Q: A tyrosine sits on a strand of the target, a universal stress protein from Halanaerobium, near a helix rich in acidic residues. How does a nanobody meet it?

Target: MNKILVAVDGSDSSKRAAEKAAELALSLDSEVTLIHVHTETAKPPTDQFNEVASYLSAETLAEIMDQKEERIRNEKEKIVEEAAVFFDKKGIEINKEVLYGDPADVVCDYAEENGFDLIVLADKGQGKVKRFLLGSISDKVVRHANISVLIVK

Starting nanobody: QVQLQESGGGLVQAGGSLRLSCAASGGTISYYNMAWFRQAPGKAREFAAGISAGGSVTDYEDSVKGRFTISRDNAKNTMYLQMNSLKPEDTAVYYCAATRFYSRKGRRDPEGYDYWGKGTQVTVSS

Folding the sequences together gives this model.
């Protein structure tokens, strides 16, 4: 395993997945990228925002949208930074990515296009009640990825 | 909100070269996947070349592959299209486009892009 892609969403289960990946990366001397995929909430909301926007100059509206986008990005970068702690503690240097789109599709596409050998992600939200079911994102990744997938429970 | 402006178009003889620039303002392009589209008179807007936010993935329409090179300089907040060995068939208005959304299948689709420049005319005479 030369390159490991770790998908995180800020949940406790994704943090456990990141911690396991850090153990693997140290043992295998692997290159690691942490990725968070943000779904399309970054597109301008046209229904509620349009009424307010009709009273604003184009310059003011553009500045408001830029500030909103920056705040959302900073929140998502925090998700990746929190997971990065497990690698920092072990002295592992990593790459960090925040991408936008459908999480399962982006994870699979990004992994293939950038030559990853392994995708690591959590079995999000499944443990106690339906132990045989994967979360929808992890199920799609397992079914559609062209490379090895590790699900951490 | 990012705003895009193309430049570098003009009239050139067949076999010549042009370099298009797409300068961004109102936001950084470092988080955006970007592309060049072109529209010839009477035709639909079509994909020419695309580049991922990190610059590591490039894609080219078959008719321009080997002749066109897409690149980006995030420090200058600018994307480029180097067009060599130009043909009369390359005559079109060239548009730059940007989106944060990462999609392999949507990369060539104009509907996959949120921000557009106003276009720059490229005319290749025989």

A: Mainly through CDR3, its third binding loop. All structures and outcomes here are computed predictions, with no binding measured. Numbering is sequential along each chain, and every replacement is made in the binder, on the best design so far, the incumbent.

Q: What comes of tyrosine 31 to arginine with phenylalanine 101 to leucine?

A: Tyr31, in CDR1, rests against target Arg73, and Phe101, in CDR3, against target Glu40, Tyr100 and Gly101. The pair ranks far worse. No reliable binding arrangement emerges, so contacts cannot explain why.

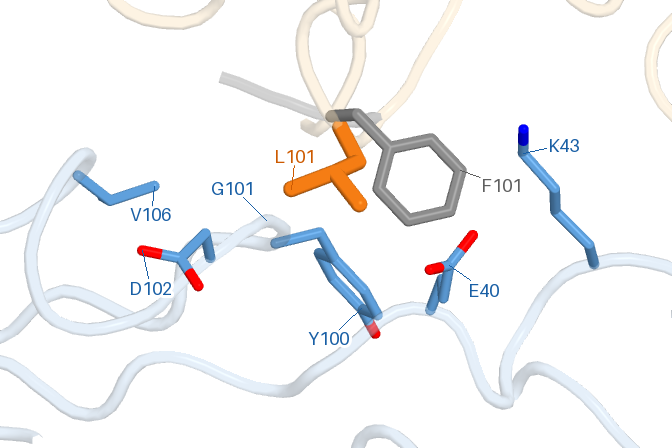
Phenylalanine 101 to leucine, overlaid on the earlier pose near target Glu40 and Tyr100, with the old side chain gray, the new orange and the target blue. The close-ups each come from a single predicted structure, whose polar contacts are dashed; a bond that most other predictions lack is treated as absent in the text.

Q: And tyrosine 102 to leucine with arginine 107 to threonine?

A: In CDR3, Tyr102 lies against target Leu99, Val106, Asp109 and Tyr110, pairs backbones with Tyr100 and hydrogen-bonds to Glu113. Binder Arg107 forms a salt bridge with that glutamate. Predicted affinity decreases sharply. The placement becomes uncertain, perhaps because both polar links to Glu113 go.

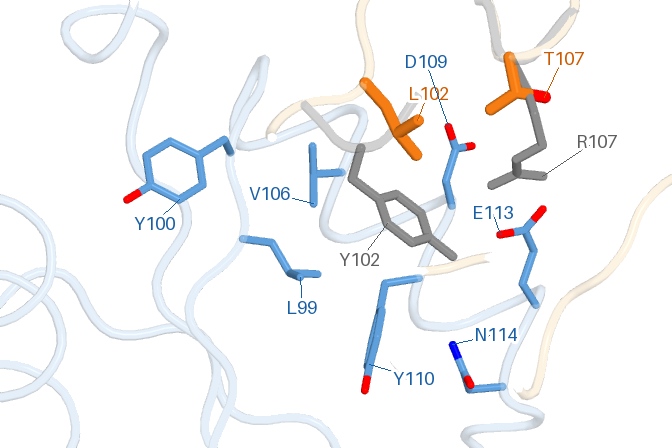
Tyrosine 102 to leucine and arginine 107 to threonine, overlaid near target Tyr110 and Glu113.

Q: Serine 56 to threonine with aspartate 114 to glycine?

A: Ser56, in CDR2, hydrogen-bonds to target Asn114, while binder Asp114, in CDR3, grazes target Lys43. This comes out ahead in the prediction and becomes the incumbent. Thr56 keeps the bond, and Gly114 makes no lasting contact. Threonine's branch may steady its hydroxyl, or shedding an acid may suit this acidic site.

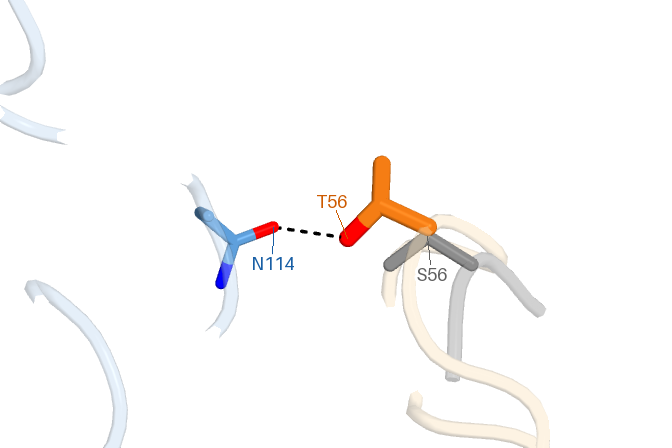
Serine 56 to threonine beside target Asn114.

Q: Tyrosine 31 to phenylalanine with arginine 100 to serine?

A: Binder Tyr31 touches target Arg73, while Arg100, in CDR3, bridges to target Glu69 and leans on Tyr100. The round is computed to be strongly unfavorable. The model finds no dependable fit, plausibly because serine lacks the charge and reach for Glu69.

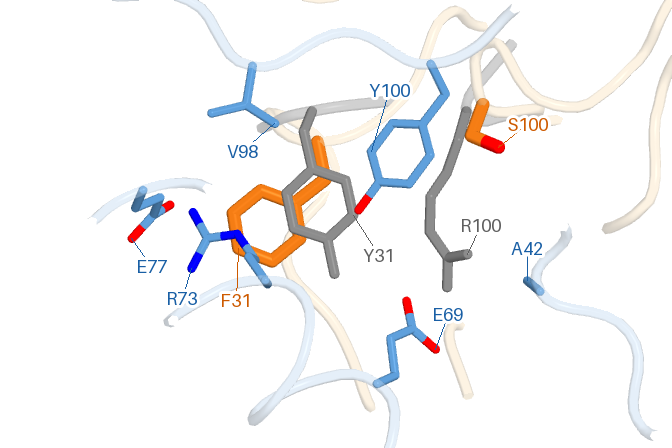
Tyrosine 31 to phenylalanine and arginine 100 to serine, overlaid near target Glu69 and Arg73.

Q: Tyrosine 31 to arginine with alanine 53 to phenylalanine?

A: Binder Tyr31 still meets target Arg73, and Ala53, in CDR2, has no steady partner. The pair is predicted to be beneficial and is kept. Phe53 settles onto target Glu97, Leu99 and Tyr110, while Arg31 bridges to target Glu77 despite the like charge of Arg73 beside it. Binder Tyr102 gains a hydrogen bond to target Asn114, though Tyr32 loses one to target Glu69. Covering greasy surface probably helps, but neither replacement is isolated.

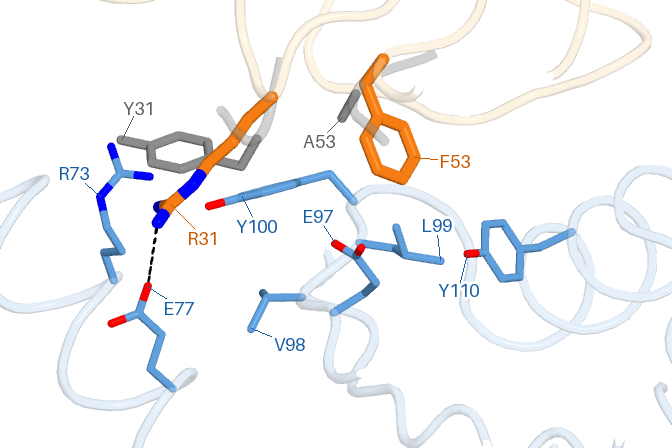
Tyrosine 31 to arginine and alanine 53 to phenylalanine near target Arg73, Glu77, Leu99 and Tyr110.

Q: Arginine 100 to lysine with phenylalanine 101 to tyrosine?

A: Both binder residues touch target Tyr100, and the arginine bridges to Glu69. The effect is predicted to be neutral, so the incumbent stays. Lys100 preserves those contacts, and Tyr101 meets target Glu40, Tyr100 and Gly101. Conserving the charge and the ring seems sufficient.

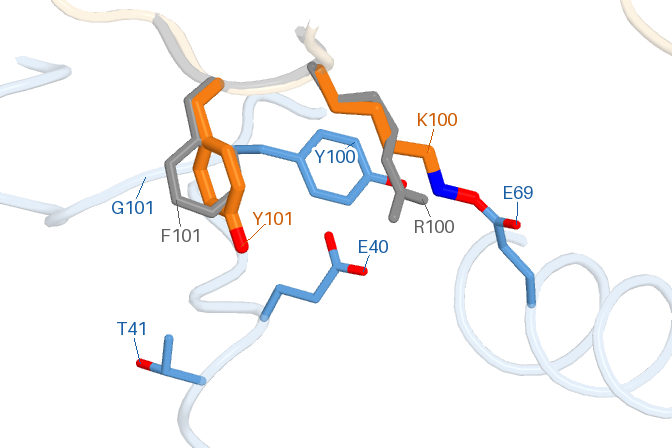
Arginine 100 to lysine and phenylalanine 101 to tyrosine near target Glu69 and Tyr100.

Q: Threonine 56 to valine with phenylalanine 101 to methionine?

A: Binder Thr56 bonds to target Asn114, and Phe101 rests on target Tyr100. The variant ranks much worse. Its position is unresolved; valine has threonine's shape without the hydroxyl, which may matter.

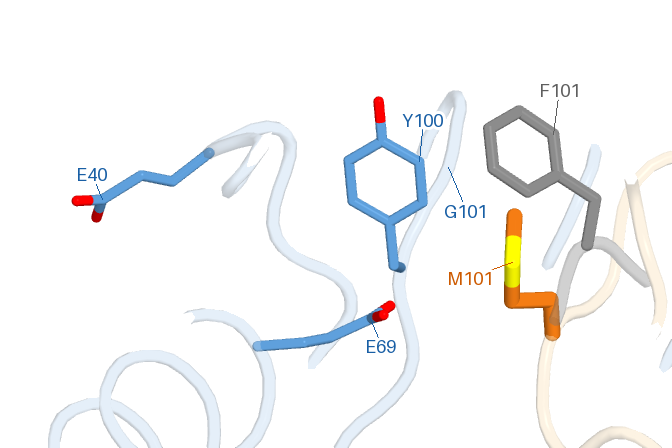
Phenylalanine 101 to methionine near target Glu40 and Tyr100.

Q: Phenylalanine 101 to leucine, tyrosine 102 to threonine and arginine 107 to glutamine?

A: The first touches target Tyr100, the second spans the helix and bonds to Glu113 and Asn114, and the third bridges to Glu113. Together they are predicted to be highly deleterious. No convincing complex forms, possibly because Glu113 again loses two partners.

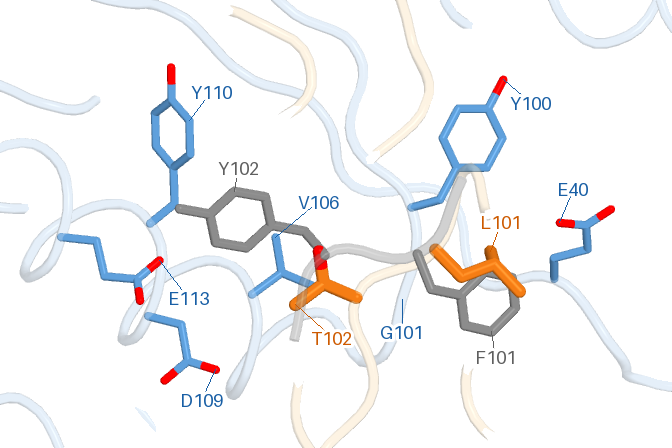
Tyrosine 102 to threonine and phenylalanine 101 to leucine, overlaid near target Tyr100 and Glu113.

Q: Phenylalanine 101 to tyrosine with serine 103 to valine?

A: Binder Phe101 contacts target Tyr100, and Ser103 brushes target Asp109. This falls far behind in the prediction, without a trustworthy pose. Tyr101 is tolerated alongside Lys100, so suspicion falls on valine, whose branching could strain the loop.

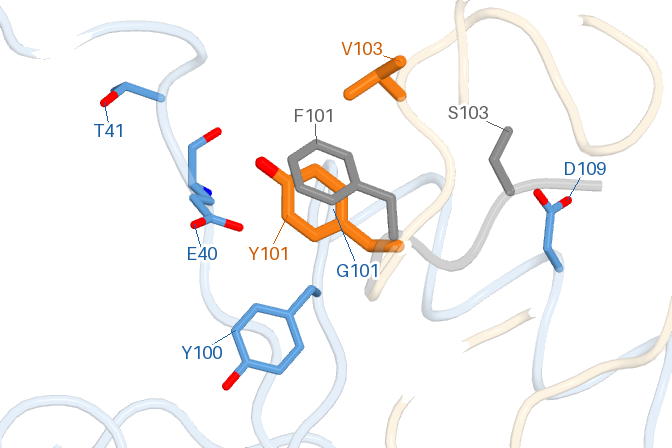
Phenylalanine 101 to tyrosine and serine 103 to valine, overlaid near target Tyr100 and Asp109.

Q: Arginine 100 to histidine, tyrosine 102 to methionine and serine 103 to arginine?

A: These respectively hold target Glu69, cover the helix around Tyr110 and skim Asp109. Predicted affinity decreases steeply. The docking is unclear, but mostly uncharged histidine and hydroxyl-free methionine likely give up polar links.

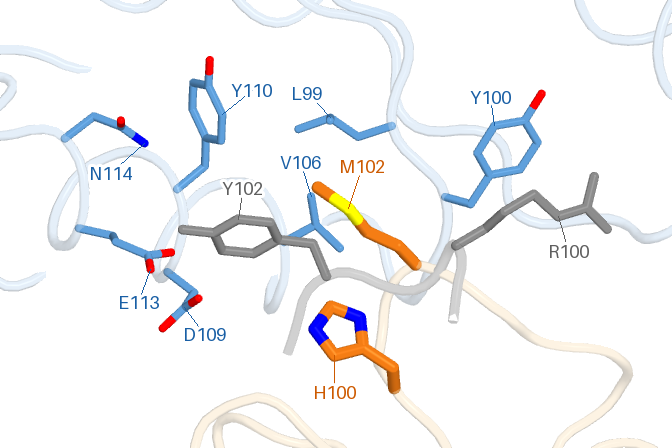
Tyrosine 102 to methionine and arginine 100 to histidine near target Tyr100 and Tyr110.

Q: Phenylalanines 53 and 101 both to alanine?

A: Binder Phe53 covers target Glu97, Leu99 and Tyr110, and Phe101 meets target Tyr100. The result is computed to be very unfavorable. No firm pose remains. Earlier designs dock with Ala53, so shrinking position 101 may be the greater cost.

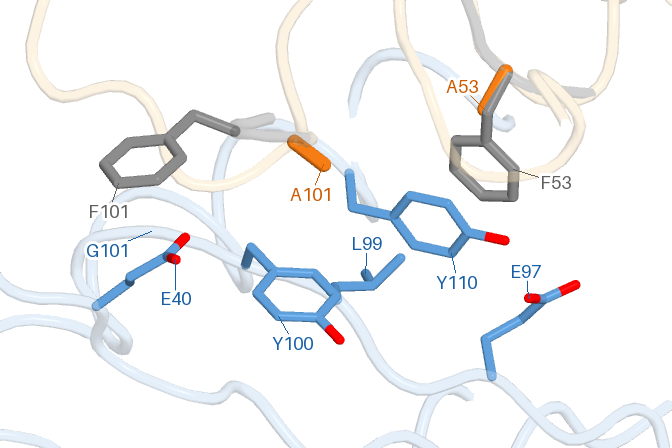
Phenylalanines 53 and 101 to alanine, overlaid near target Leu99, Tyr100 and Tyr110.

Q: Valine 57 to tyrosine, phenylalanine 101 to tyrosine and arginine 107 to asparagine?

A: Binder Val57, in CDR2, and Arg107 both engage target Glu113, while Phe101 touches Tyr100. The trio ranks far worse. The arrangement is uncertain, with crowding or lost charge near Glu113 as possible causes.

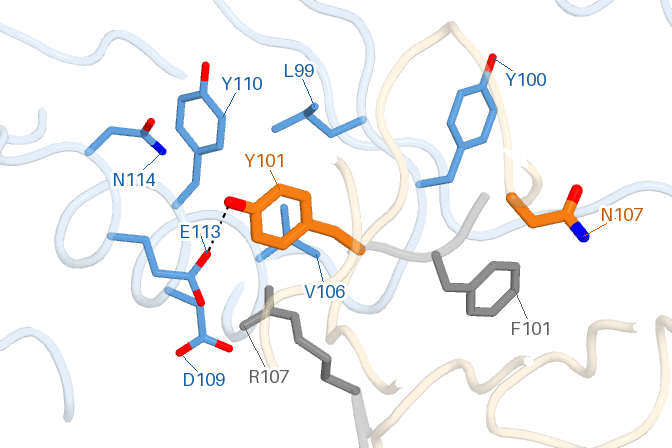
Phenylalanine 101 to tyrosine and arginine 107 to asparagine near target Tyr100 and Glu113.

Q: Valine 57 to serine with arginine 100 to tyrosine?

A: The valine leans on target Glu113, and the arginine pairs with Glu69. This is predicted to be strongly deleterious. No credible fit appears, consistent with position 100 needing a positive charge, though Ser57 may contribute.

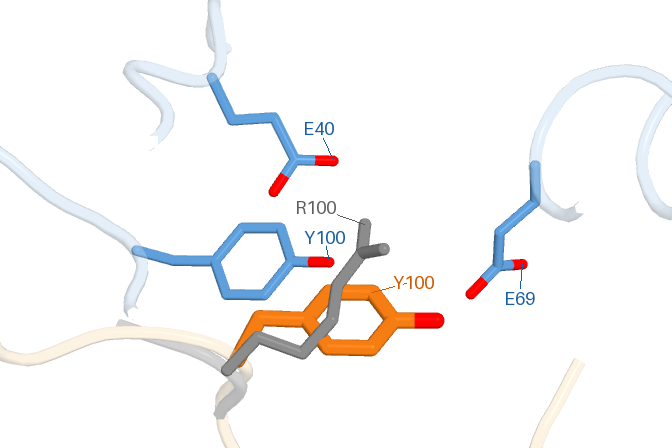
Arginine 100 to tyrosine, overlaid near target Glu40, Glu69 and Tyr100.

Q: Glycine 26 to alanine, tyrosine 32 to phenylalanine and phenylalanine 101 to leucine?

A: In CDR1, Gly26 has no stable contact and Tyr32 grazes target Glu69; Phe101 touches target Tyr100. Predicted affinity increases, making this the incumbent. Ala26 and Phe32 hold no steady contacts, but Leu101 nestles against target Glu40, Thr41, Ala42 and Tyr100. Binder Gln1 now touches target Met65, and Arg100 lies closer against Glu69. Leucine may fit this loop better, although its earlier showings suggest the accompanying replacements matter.

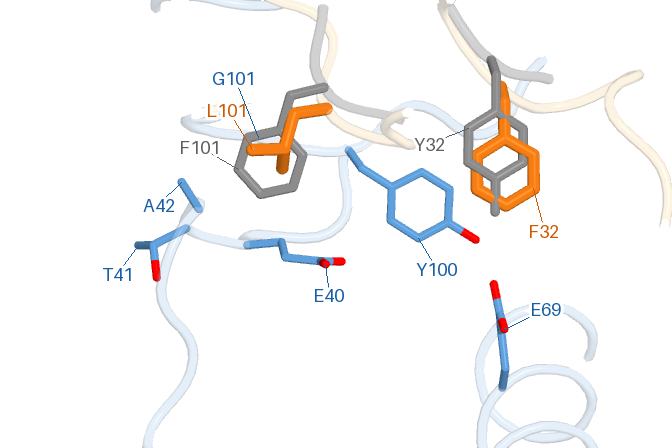
Phenylalanine 101 to leucine and tyrosine 32 to phenylalanine near target Glu40, Ala42, Glu69 and Tyr100.

Q: Asparagine 33 to threonine with threonine 56 to serine?

A: Binder Asn33 has no regular partner, and Thr56 bonds to target Asn114. The pair comes out far behind in the prediction. Thr33 also stays clear, while Ser56 only brushes Asn114. Serine makes that bond in the starting design, so an indirect effect of Thr33 on loop shape is possible.

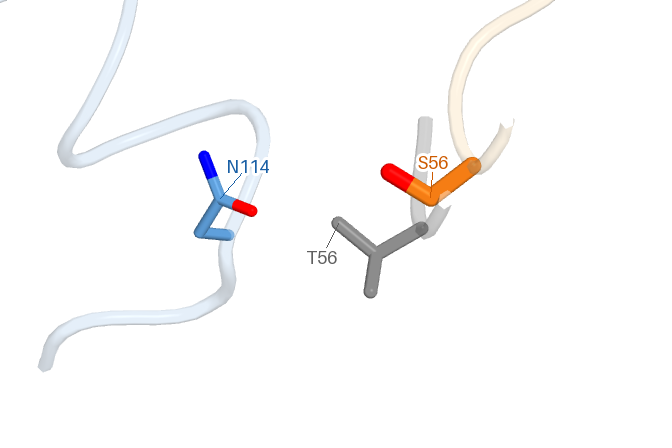
Threonine 56 to serine beside target Asn114.

Q: Which design ranks best overall?

A: The one carrying Ala26, Arg31, Phe32, Phe53, Thr56, Leu101 and Gly114. It ranks far better than the start, with a confidently predicted interface.

Its sequence: QVQLQESGGGLVQAGGSLRLSCAASAGTISRFNMAWFRQAPGKAREFAAGISFGGTVTDYEDSVKGRFTISRDNAKNTMYLQMNSLKPEDTAVYYCAATRLYSRKGRRDPEGYGYWGKGTQVTVSS

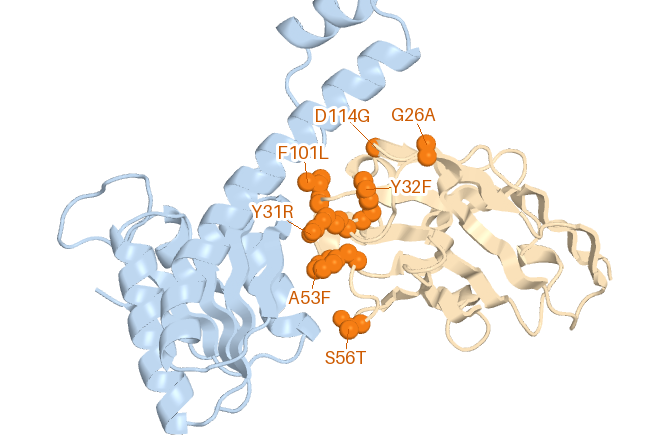
The whole final complex, target pale blue and binder pale orange, with side chains that differ from the start as orange spheres.

Q: What does this target want from a binder?

A: The predictions favor positive side chains facing its acids: binder Arg100, or possibly lysine, for Glu69, Arg104 for Glu112 and Glu113, and Arg107 for Glu113. They favor binder Tyr102 lying across the helix, bonding to Glu113 and Asn114 while its backbone pairs with target Tyr100. Around that core, they favor leucine or an aromatic ring at binder position 101, phenylalanine at 53 over target Leu99 and Tyr110, threonine's hydroxyl at 56 and valine at 57.

Since replacements come in groups, individual blame is uncertain, but the predictions discourage removing the charge at binder positions 100 or 107, replacing Tyr102, enlarging Ser103 and shrinking 101 to alanine.